User: The target is an archaeal Lrp/AsnC family transcriptional regulator.

Target sequence: MARGFVLIDVEPGKEMEAFRGFKRVKGVVEATPLLGDIDFLLIVEAETANDIAKIVINHIRKVVGVVSTKTLVEDEFLKHFEDLI

Starting nanobody, numbered sequentially like the target: QVQLQQSGGGLVQAGGSLRLSCAASGRTSSIMAVGWFRQAPGKEREFVGGIFLSDGTTTYADSVRGRFTISRDDAKATVYLQMNSLKPEDTAVYYCATLALETVGILRQLYLIWGQGTQVTVSS

The predicted pose of the binder on its target:
Amino acid sequence: MARGFVLIDVEPGKEMEAFRGFKRVKGVVEATPLLGDIDFLLIVEAETANDIAKIVINHIRKVVGVVSTKTLVEDEFLKHFEDLI
Amino acid sequence: QVQLQQSGGGLVQAGGSLRLSCAASGRTSSIMAVGWFRQAPGKEREFVGGIFLSDGTTTYADSVRGRFTISRDDAKATVYLQMNSLKPEDTAVYYCATLALETVGILRQLYLIWGQGTQVTVSS
């Protein structure tokens, strides 16, 4: 089992629609709307890191309103604290 | 918000041990994760290890795996870095950092907070 963190920017005005879209993606265990430059933090679980990447590319990026994504798998997330904000 | 106070550190002979502490205060329930980093003179800061507070999952840099252990005491809102079998190359200023996700109205906000740093010196 692997865990990934996906930082997402969404087109202004599409936030609620995107939020509902994220909730429908299998593997997304939490979707958190954020204050600031990043619009959402998603927590994704899958069997492998490659499976997380597939979820991002094939499903999350296709949610209406998504402009960009940045994915950090669990150990990369901890290693790169200073780069997140 | 969260504040971090580091303690521990000092001078130790190679092969020895030290325990560093990272005590959190303020809105500590918002803390998602604690990371340990170190910076030797003239080098870039590097990751040492970290812990997710939701489930206690730990990760370590290869250079310290098997020698360093992260633990926590939730009652004291404190995370520890136990450093065993210390080597001269472990000499650095050690920093803890926390990533917190605080509720602000109907939204959440990510905060990155650094401890003040503590010197660890390992003599040969």

Advisor: All structures and effects here are computed predictions, assessed at the binding interface rather than measured.

User: The first design mutates binder serine 54 to arginine, aspartate 55 to valine, threonine 59 to tryptophan and leucine 112 to phenylalanine. On the target, Ser54 grazes Arg3, Asp55 salt-bridges it, Thr59 touches Asp75 and Leu78, and Leu112 meets Phe81 and Glu82. Does this make a better binder?

Advisor: No, a far worse one is predicted, with no reliable placement. Removing an acid and adding a positive charge beside target Arg3 may hurt, though no mutation is isolated.

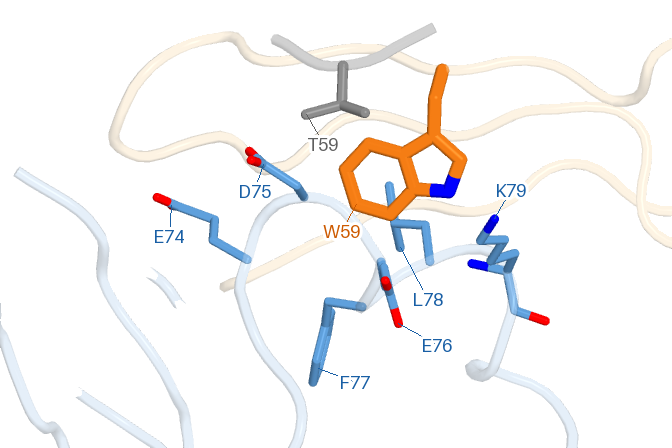
Threonine 59 to tryptophan near target Asp75 and Leu78, with old side chains gray, new ones orange and target residues blue. Each close-up shows one of several predicted models, with close polar atoms joined by dashes; only those that persist from model to model count as bonds in the text.

User: What's the verdict on leucine 110 to valine? This CDR3 leucine rests against target Leu34 and Ile85.

Advisor: Unfavorable: much weaker predicted binding, and no trustworthy pose. Valine is also hydrophobic, but probably too short to fill that space.

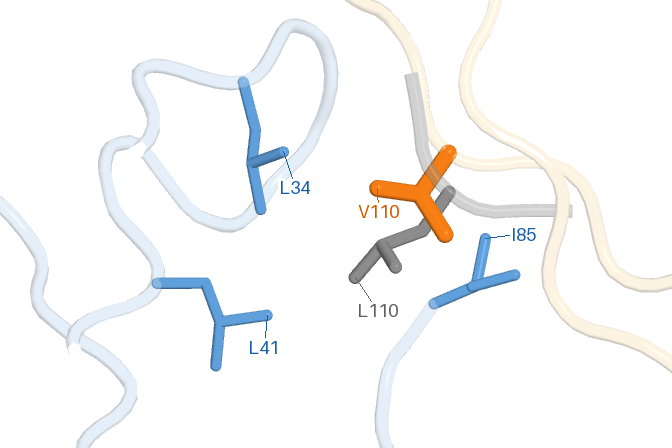
Leucine 110 to valine, with target Leu34, Leu41 and Ile85.

User: Next come glycine 35 to methionine, alanine 97 to phenylalanine, leucine 99 to isoleucine and leucine 107 to tryptophan. Gly35 and Ala97 skim target Phe81, Leu99 contacts Phe77 and Phe81, and Leu107 covers Pro33 through Leu35. What happens to affinity?

Advisor: It falls in the prediction. The binder shifts: Phe97 meets target Phe81, Ile99 moves to Phe5, and Trp107 keeps only Leu35. Binder Arg45 loses its salt bridge to target Glu82. Added bulk may displace the binder.

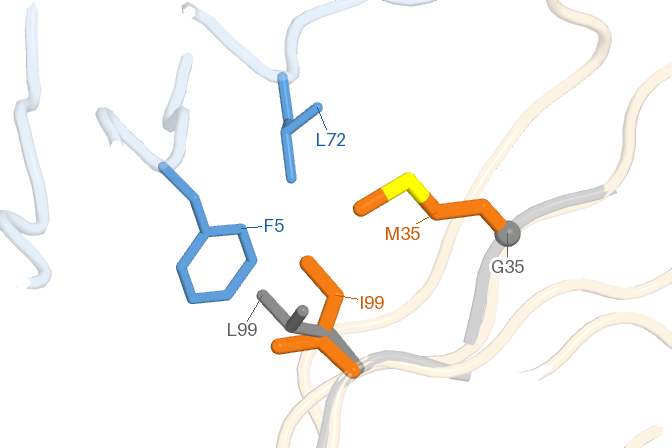
Leucine 99 to isoleucine and glycine 35 to methionine, overlaid on the new pose with target Phe5 and Leu72.

User: Is serine 54 to aspartate likely to make the binder stickier? The CDR2 serine only brushes target Arg3.

Advisor: Yes, it is predicted to be stickier, and becomes the incumbent. Asp54 forms a salt bridge with target Arg3, so complementary charge is the likely reason.

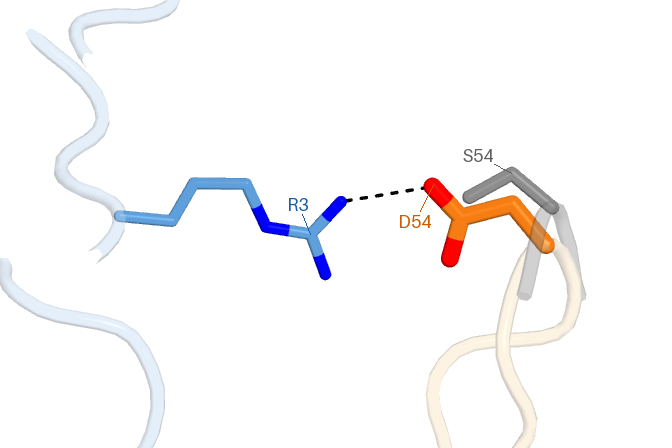
Serine 54 to aspartate, with target Arg3.

User: Characterize the effect of valine 34 to tryptophan, at a CDR1 position just within reach of target Phe81.

Advisor: Unfavorable: modelled binding suffers. The tryptophan only grazes target Leu78 and Phe81, so its bulk apparently buys little. The contacts don't explain the loss.

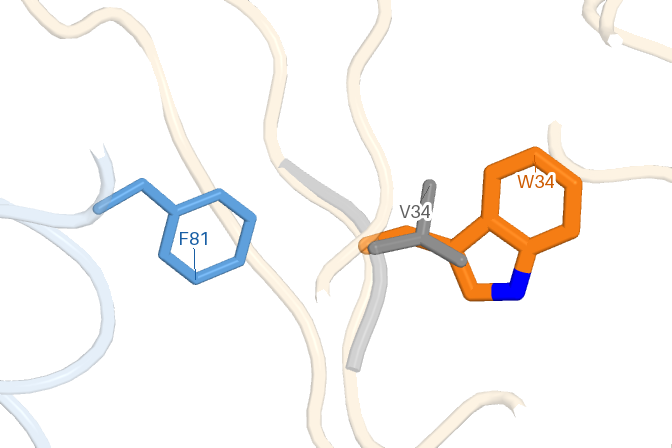
Valine 34 to tryptophan, with target Phe81.

User: Consider isoleucine 51 to leucine, aspartate 55 to tryptophan, tyrosine 111 to glycine and leucine 112 to asparagine. Ile51 skims target Leu78 and Tyr111 skims Ile85. Asp55 pairs with target Arg3 near the like-charged Glu74, and Leu112 contacts Phe81, Glu82 and Ile85. Which way would binding move?

Advisor: Downward, by prediction. Trp55 spreads over target Arg3, Phe5, Ile43 and Glu74, and Asn112 hydrogen-bonds to the Phe81 backbone. But neither binder position 54 nor 55 now salt-bridges Arg3, which may outweigh those gains.

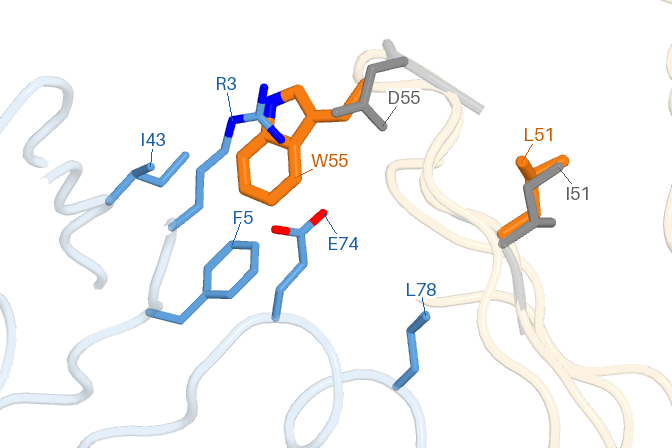
Aspartate 55 to tryptophan and isoleucine 51 to leucine, with target Arg3, Phe5, Ile43, Glu74 and Leu78.

User: Does alanine 97 to phenylalanine alone make a better binder? The alanine lightly touches target Phe81.

Advisor: No, a worse one is expected. The ring merely brushes target Leu78, while binder Ala33 and Phe37 lose Phe81 and Leu110 loses Ile85. It seems to crowd out existing packing.

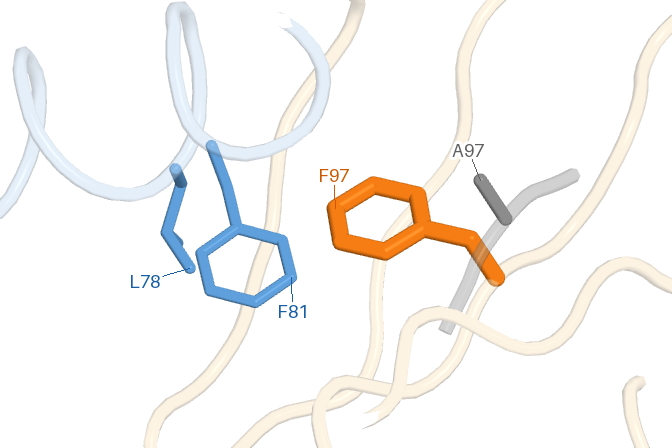
Alanine 97 to phenylalanine, with target Leu78 and Phe81.

User: What's the verdict on alanine 33 to glycine, glycine 50 to glutamate, leucine 99 to phenylalanine and leucine 112 to tyrosine? Ala33 and both leucines contact target Phe81, with Leu99 also reaching Phe77 and Leu84, and Leu112 reaching Glu82 and Ile85. Gly50 grazes target Leu78.

Advisor: Unfavorable: far weaker predicted binding, without a dependable pose. Larger rings and a new charge may not suit this hydrophobic helix face, but their effects can't be separated.

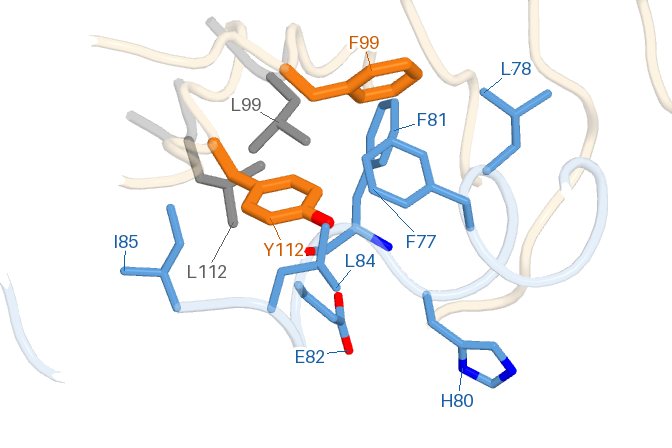
Leucine 112 to tyrosine and leucine 99 to phenylalanine, overlaid on the earlier pose with target Phe77, Phe81, Glu82, Leu84 and Ile85.

User: What does leucine 110 to lysine do to affinity? This is again the leucine against target Leu34 and Ile85.

Advisor: It sharply reduces predicted affinity, and the placement becomes uncertain. Together with the valine result, this suggests the site needs both leucine's reach and its nonpolar character.

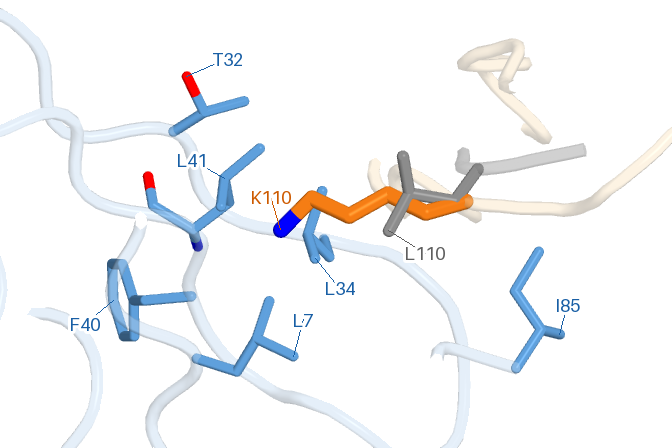
Leucine 110 to lysine, overlaid on the earlier pose with target Leu34, Leu41 and Ile85.

User: Take methionine 32 to leucine, alanine 33 to valine, isoleucine 106 to glutamate and leucine 107 to glycine. Met32 touches target Phe77, Ala33 touches Phe81, Ile106 has no stable partner, and Leu107 covers Pro33 through Leu35. Is the binder likely to be stickier?

Advisor: Yes, stickier in the prediction, making this the incumbent. Val33 contacts target Phe77, Leu78 and Phe81, and binder Leu99 gains Ile85. Leu32 and Glu106 make no lasting contact, Gly107 only skims target Leu35, and binder Arg108 loses its backbone hydrogen bond to Pro33. Fuller helix packing may outweigh the losses, though no single mutation can be credited.

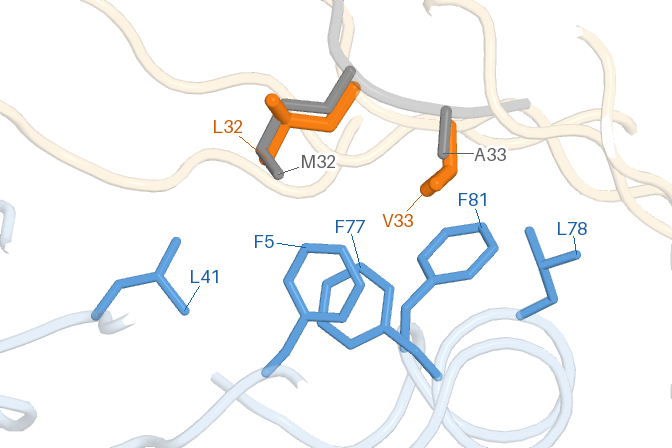
Alanine 33 to valine and methionine 32 to leucine, with target Phe77, Leu78 and Phe81.

User: Characterize threonine 57 to arginine. This CDR2 threonine brushes target Glu74 and Leu78.

Advisor: Neutral: predicted binding is about the same, so the incumbent stays. Arg57 forms salt bridges with target Glu74 and Asp75, but the cost of desolvating and immobilizing it may cancel the benefit.

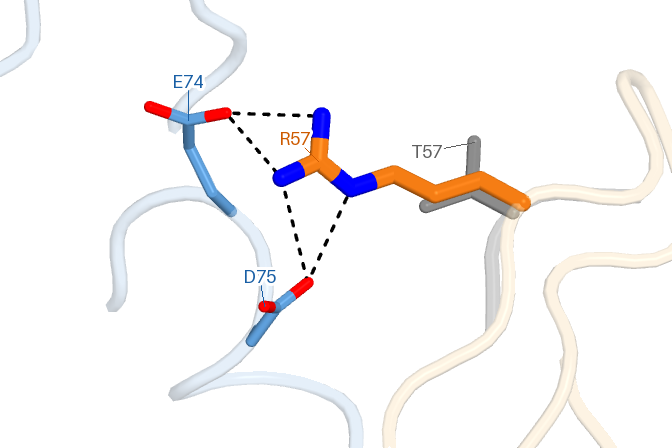
Threonine 57 to arginine, with target Glu74 and Asp75.

User: In what direction, if any, would alanine 100 to glycine move binding? This CDR3 alanine has no consistent target contact.

Advisor: Upward, as modelled, and it becomes the incumbent. Glycine has no consistent contact either, so contacts don't explain the gain. Extra backbone freedom might help the loop settle.

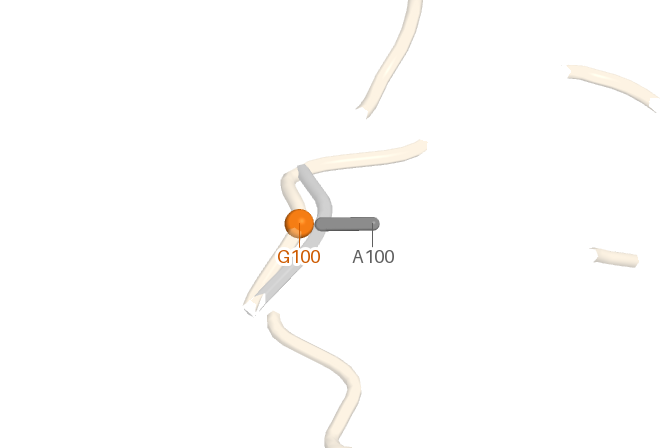
Alanine 100 to glycine, with no target residue near enough to show.

User: Now glycine 50 to glutamate, phenylalanine 52 to tyrosine, glycine 107 to leucine and arginine 108 to phenylalanine. The glycines skim target Leu78 and Leu35, respectively. Phe52 contacts target Phe5, Glu74, Phe77 and Leu78, while Arg108 touches Thr32 and hydrogen-bonds backbone to backbone with Leu35. Is this a better binder?

Advisor: No, it is predicted to be far worse, with no convincing pose. Glu50 again accompanies a steep drop, perhaps by putting charge beside target Leu78, but it is never tested alone.

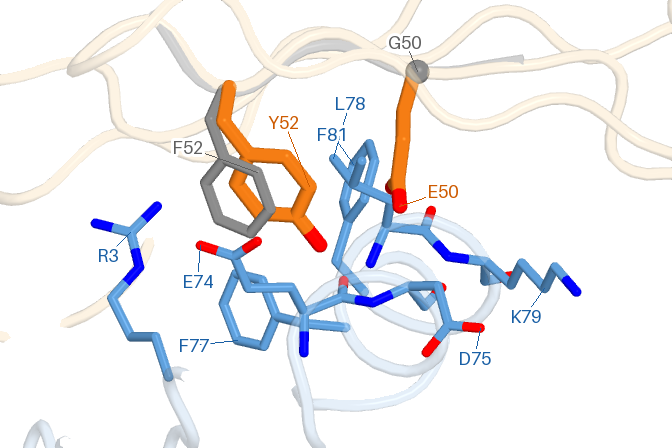
Phenylalanine 52 to tyrosine and glycine 50 to glutamate, overlaid on the earlier pose with target Arg3, Glu74, Phe77 and Leu78.

User: What's the verdict on valine 34 to tyrosine, threonine 59 to phenylalanine, leucine 99 to methionine and arginine 108 to tryptophan? Val34 grazes target Phe81, Thr59 meets Asp75 and Lys79, Leu99 contacts Phe77, Phe81 and Ile85, and Arg108 holds Thr32 and Leu35.

Advisor: Unfavorable: much weaker computed binding. Phe59 now meets target Glu74, Asp75 and Leu78, Met99 adds Leu84, and Trp108 keeps the backbone bond, while binder Phe37 loses Glu82. These changes hardly explain so large a drop, though an aromatic at binder position 34 hurt before.

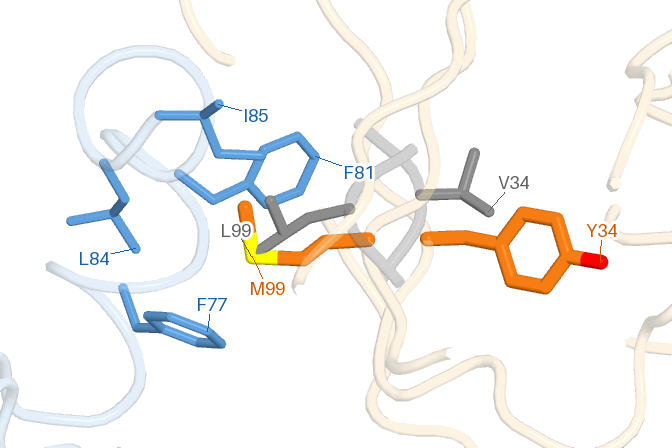
Leucine 99 to methionine and valine 34 to tyrosine, with target Phe77, Phe81, Leu84 and Ile85.

User: What does aspartate 54 to tyrosine do to affinity? The aspartate salt-bridges target Arg3.

Advisor: It greatly reduces predicted affinity. Tyrosine lies against target Arg3 but cannot form the salt bridge. Since aspartate also beats serine, negative charge appears to be what matters here.

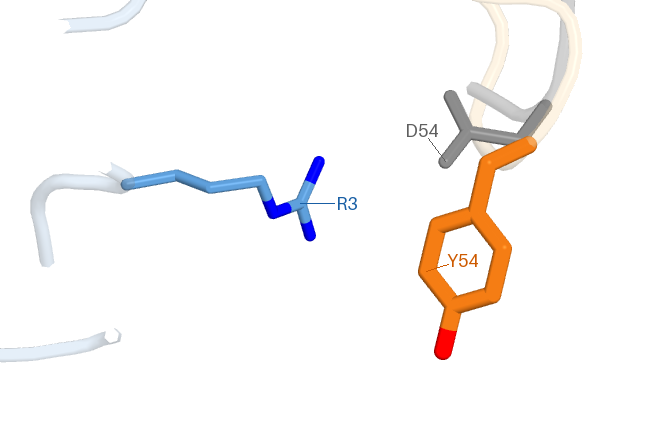
Aspartate 54 to tyrosine, with target Arg3.

User: Is tyrosine 111 to alanine likely to make the binder stickier? This CDR3 tyrosine only grazes target Ile85.

Advisor: No, predicted binding is essentially unchanged, and the incumbent stays. Alanine still grazes target Ile85, although binder Leu99 loses that contact. The ring seems dispensable.

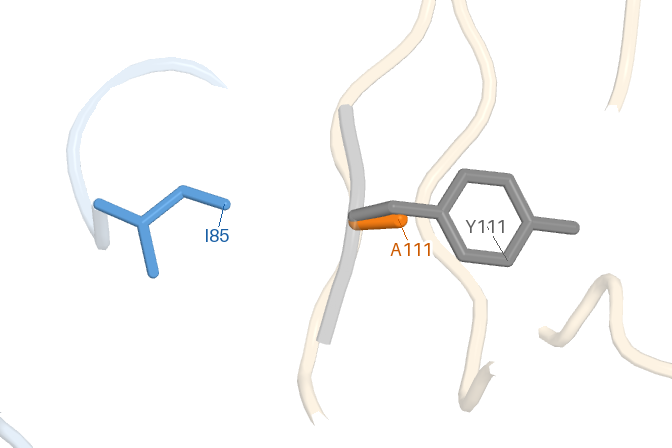
Tyrosine 111 to alanine, with target Ile85.

User: Characterize tyrosine 111 to asparagine, at that same light contact with target Ile85.

Advisor: Neutral: modelled binding is about the same, and the incumbent remains. The contacts change just as with alanine, suggesting this peripheral position tolerates both small and polar side chains.

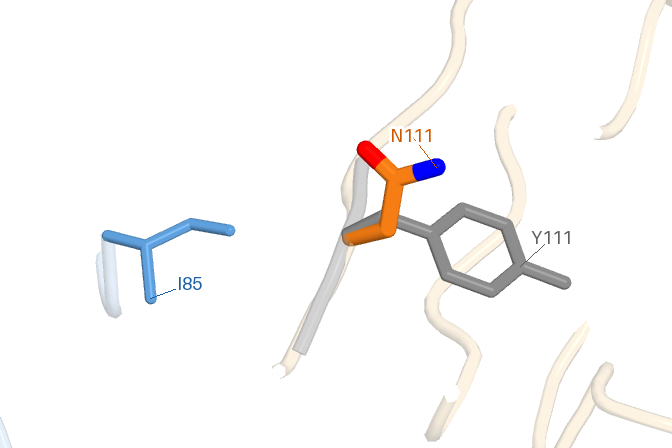
Tyrosine 111 to asparagine, with target Ile85.

User: Consider valine 33 to leucine, phenylalanine 52 to tyrosine, arginine 108 to methionine and glutamine 109 to phenylalanine. Val33 contacts target Phe77, Leu78 and Phe81, and Phe52 meets Phe5, Glu74, Phe77 and Leu78. Arg108 holds target Thr32 and Leu35, and Gln109 brushes Leu35. Which way would binding move?

Advisor: Steeply downward, in the prediction. Leu33 and Met108 keep their partners, Tyr52 adds target Arg3 and a hydrogen bond to the Glu74 backbone, and Phe109 settles against Leu35. Binder Thr59 loses target Lys79, but the contacts leave the large decline unexplained.

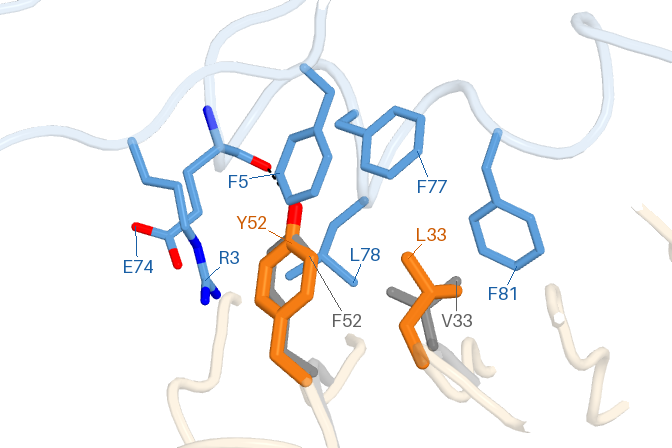
Phenylalanine 52 to tyrosine and valine 33 to leucine, with target Arg3, Phe5, Glu74, Phe77, Leu78 and Phe81.

User: Which design is best overall?

Advisor: The incumbent carrying Leu32, Val33, Asp54, Gly100, Glu106 and Gly107. It is predicted to bind far better than the start, with a confidently modelled interface.

Its sequence: QVQLQQSGGGLVQAGGSLRLSCAASGRTSSILVVGWFRQAPGKEREFVGGIFLDDGTTTYADSVRGRFTISRDDAKATVYLQMNSLKPEDTAVYYCATLGLETVGEGRQLYLIWGQGTQVTVSS

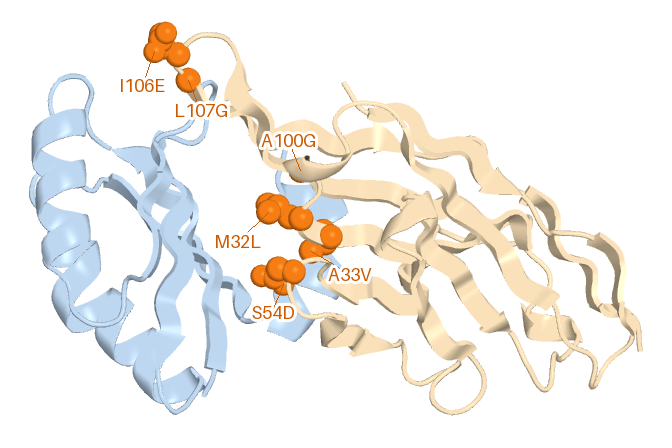
The final complex, with the target pale blue, the binder pale orange and mutated side chains as orange spheres.

User: What does this target want from a binder?

Advisor: The predictions favor close hydrophobic packing on target Phe77, Leu78, Phe81 and Ile85, supplied by binder Val33, Phe37, Phe47, Phe52, Ala97, Leu99 and Leu112. They favor leucine at binder position 110, against target Leu34 and Ile85, over a shorter or charged residue.

Around that core, the best design pairs binder Asp54 and Asp55 with target Arg3, with the clearest evidence for Asp54, and binder Arg45 with target Glu82. Binder Arg108 keeps a backbone hydrogen bond to target Leu35. Glycine is favored at binder position 100, while 57 and 111 tolerate the substitutions tried.

The predictions disfavor large aromatics at binder positions 34 and 97, and losing the acid at 54. Designs with Glu50, Tyr52 or a replaced Arg108 also fare poorly, though always alongside other mutations. Extra contacts alone do not ensure better predicted binding.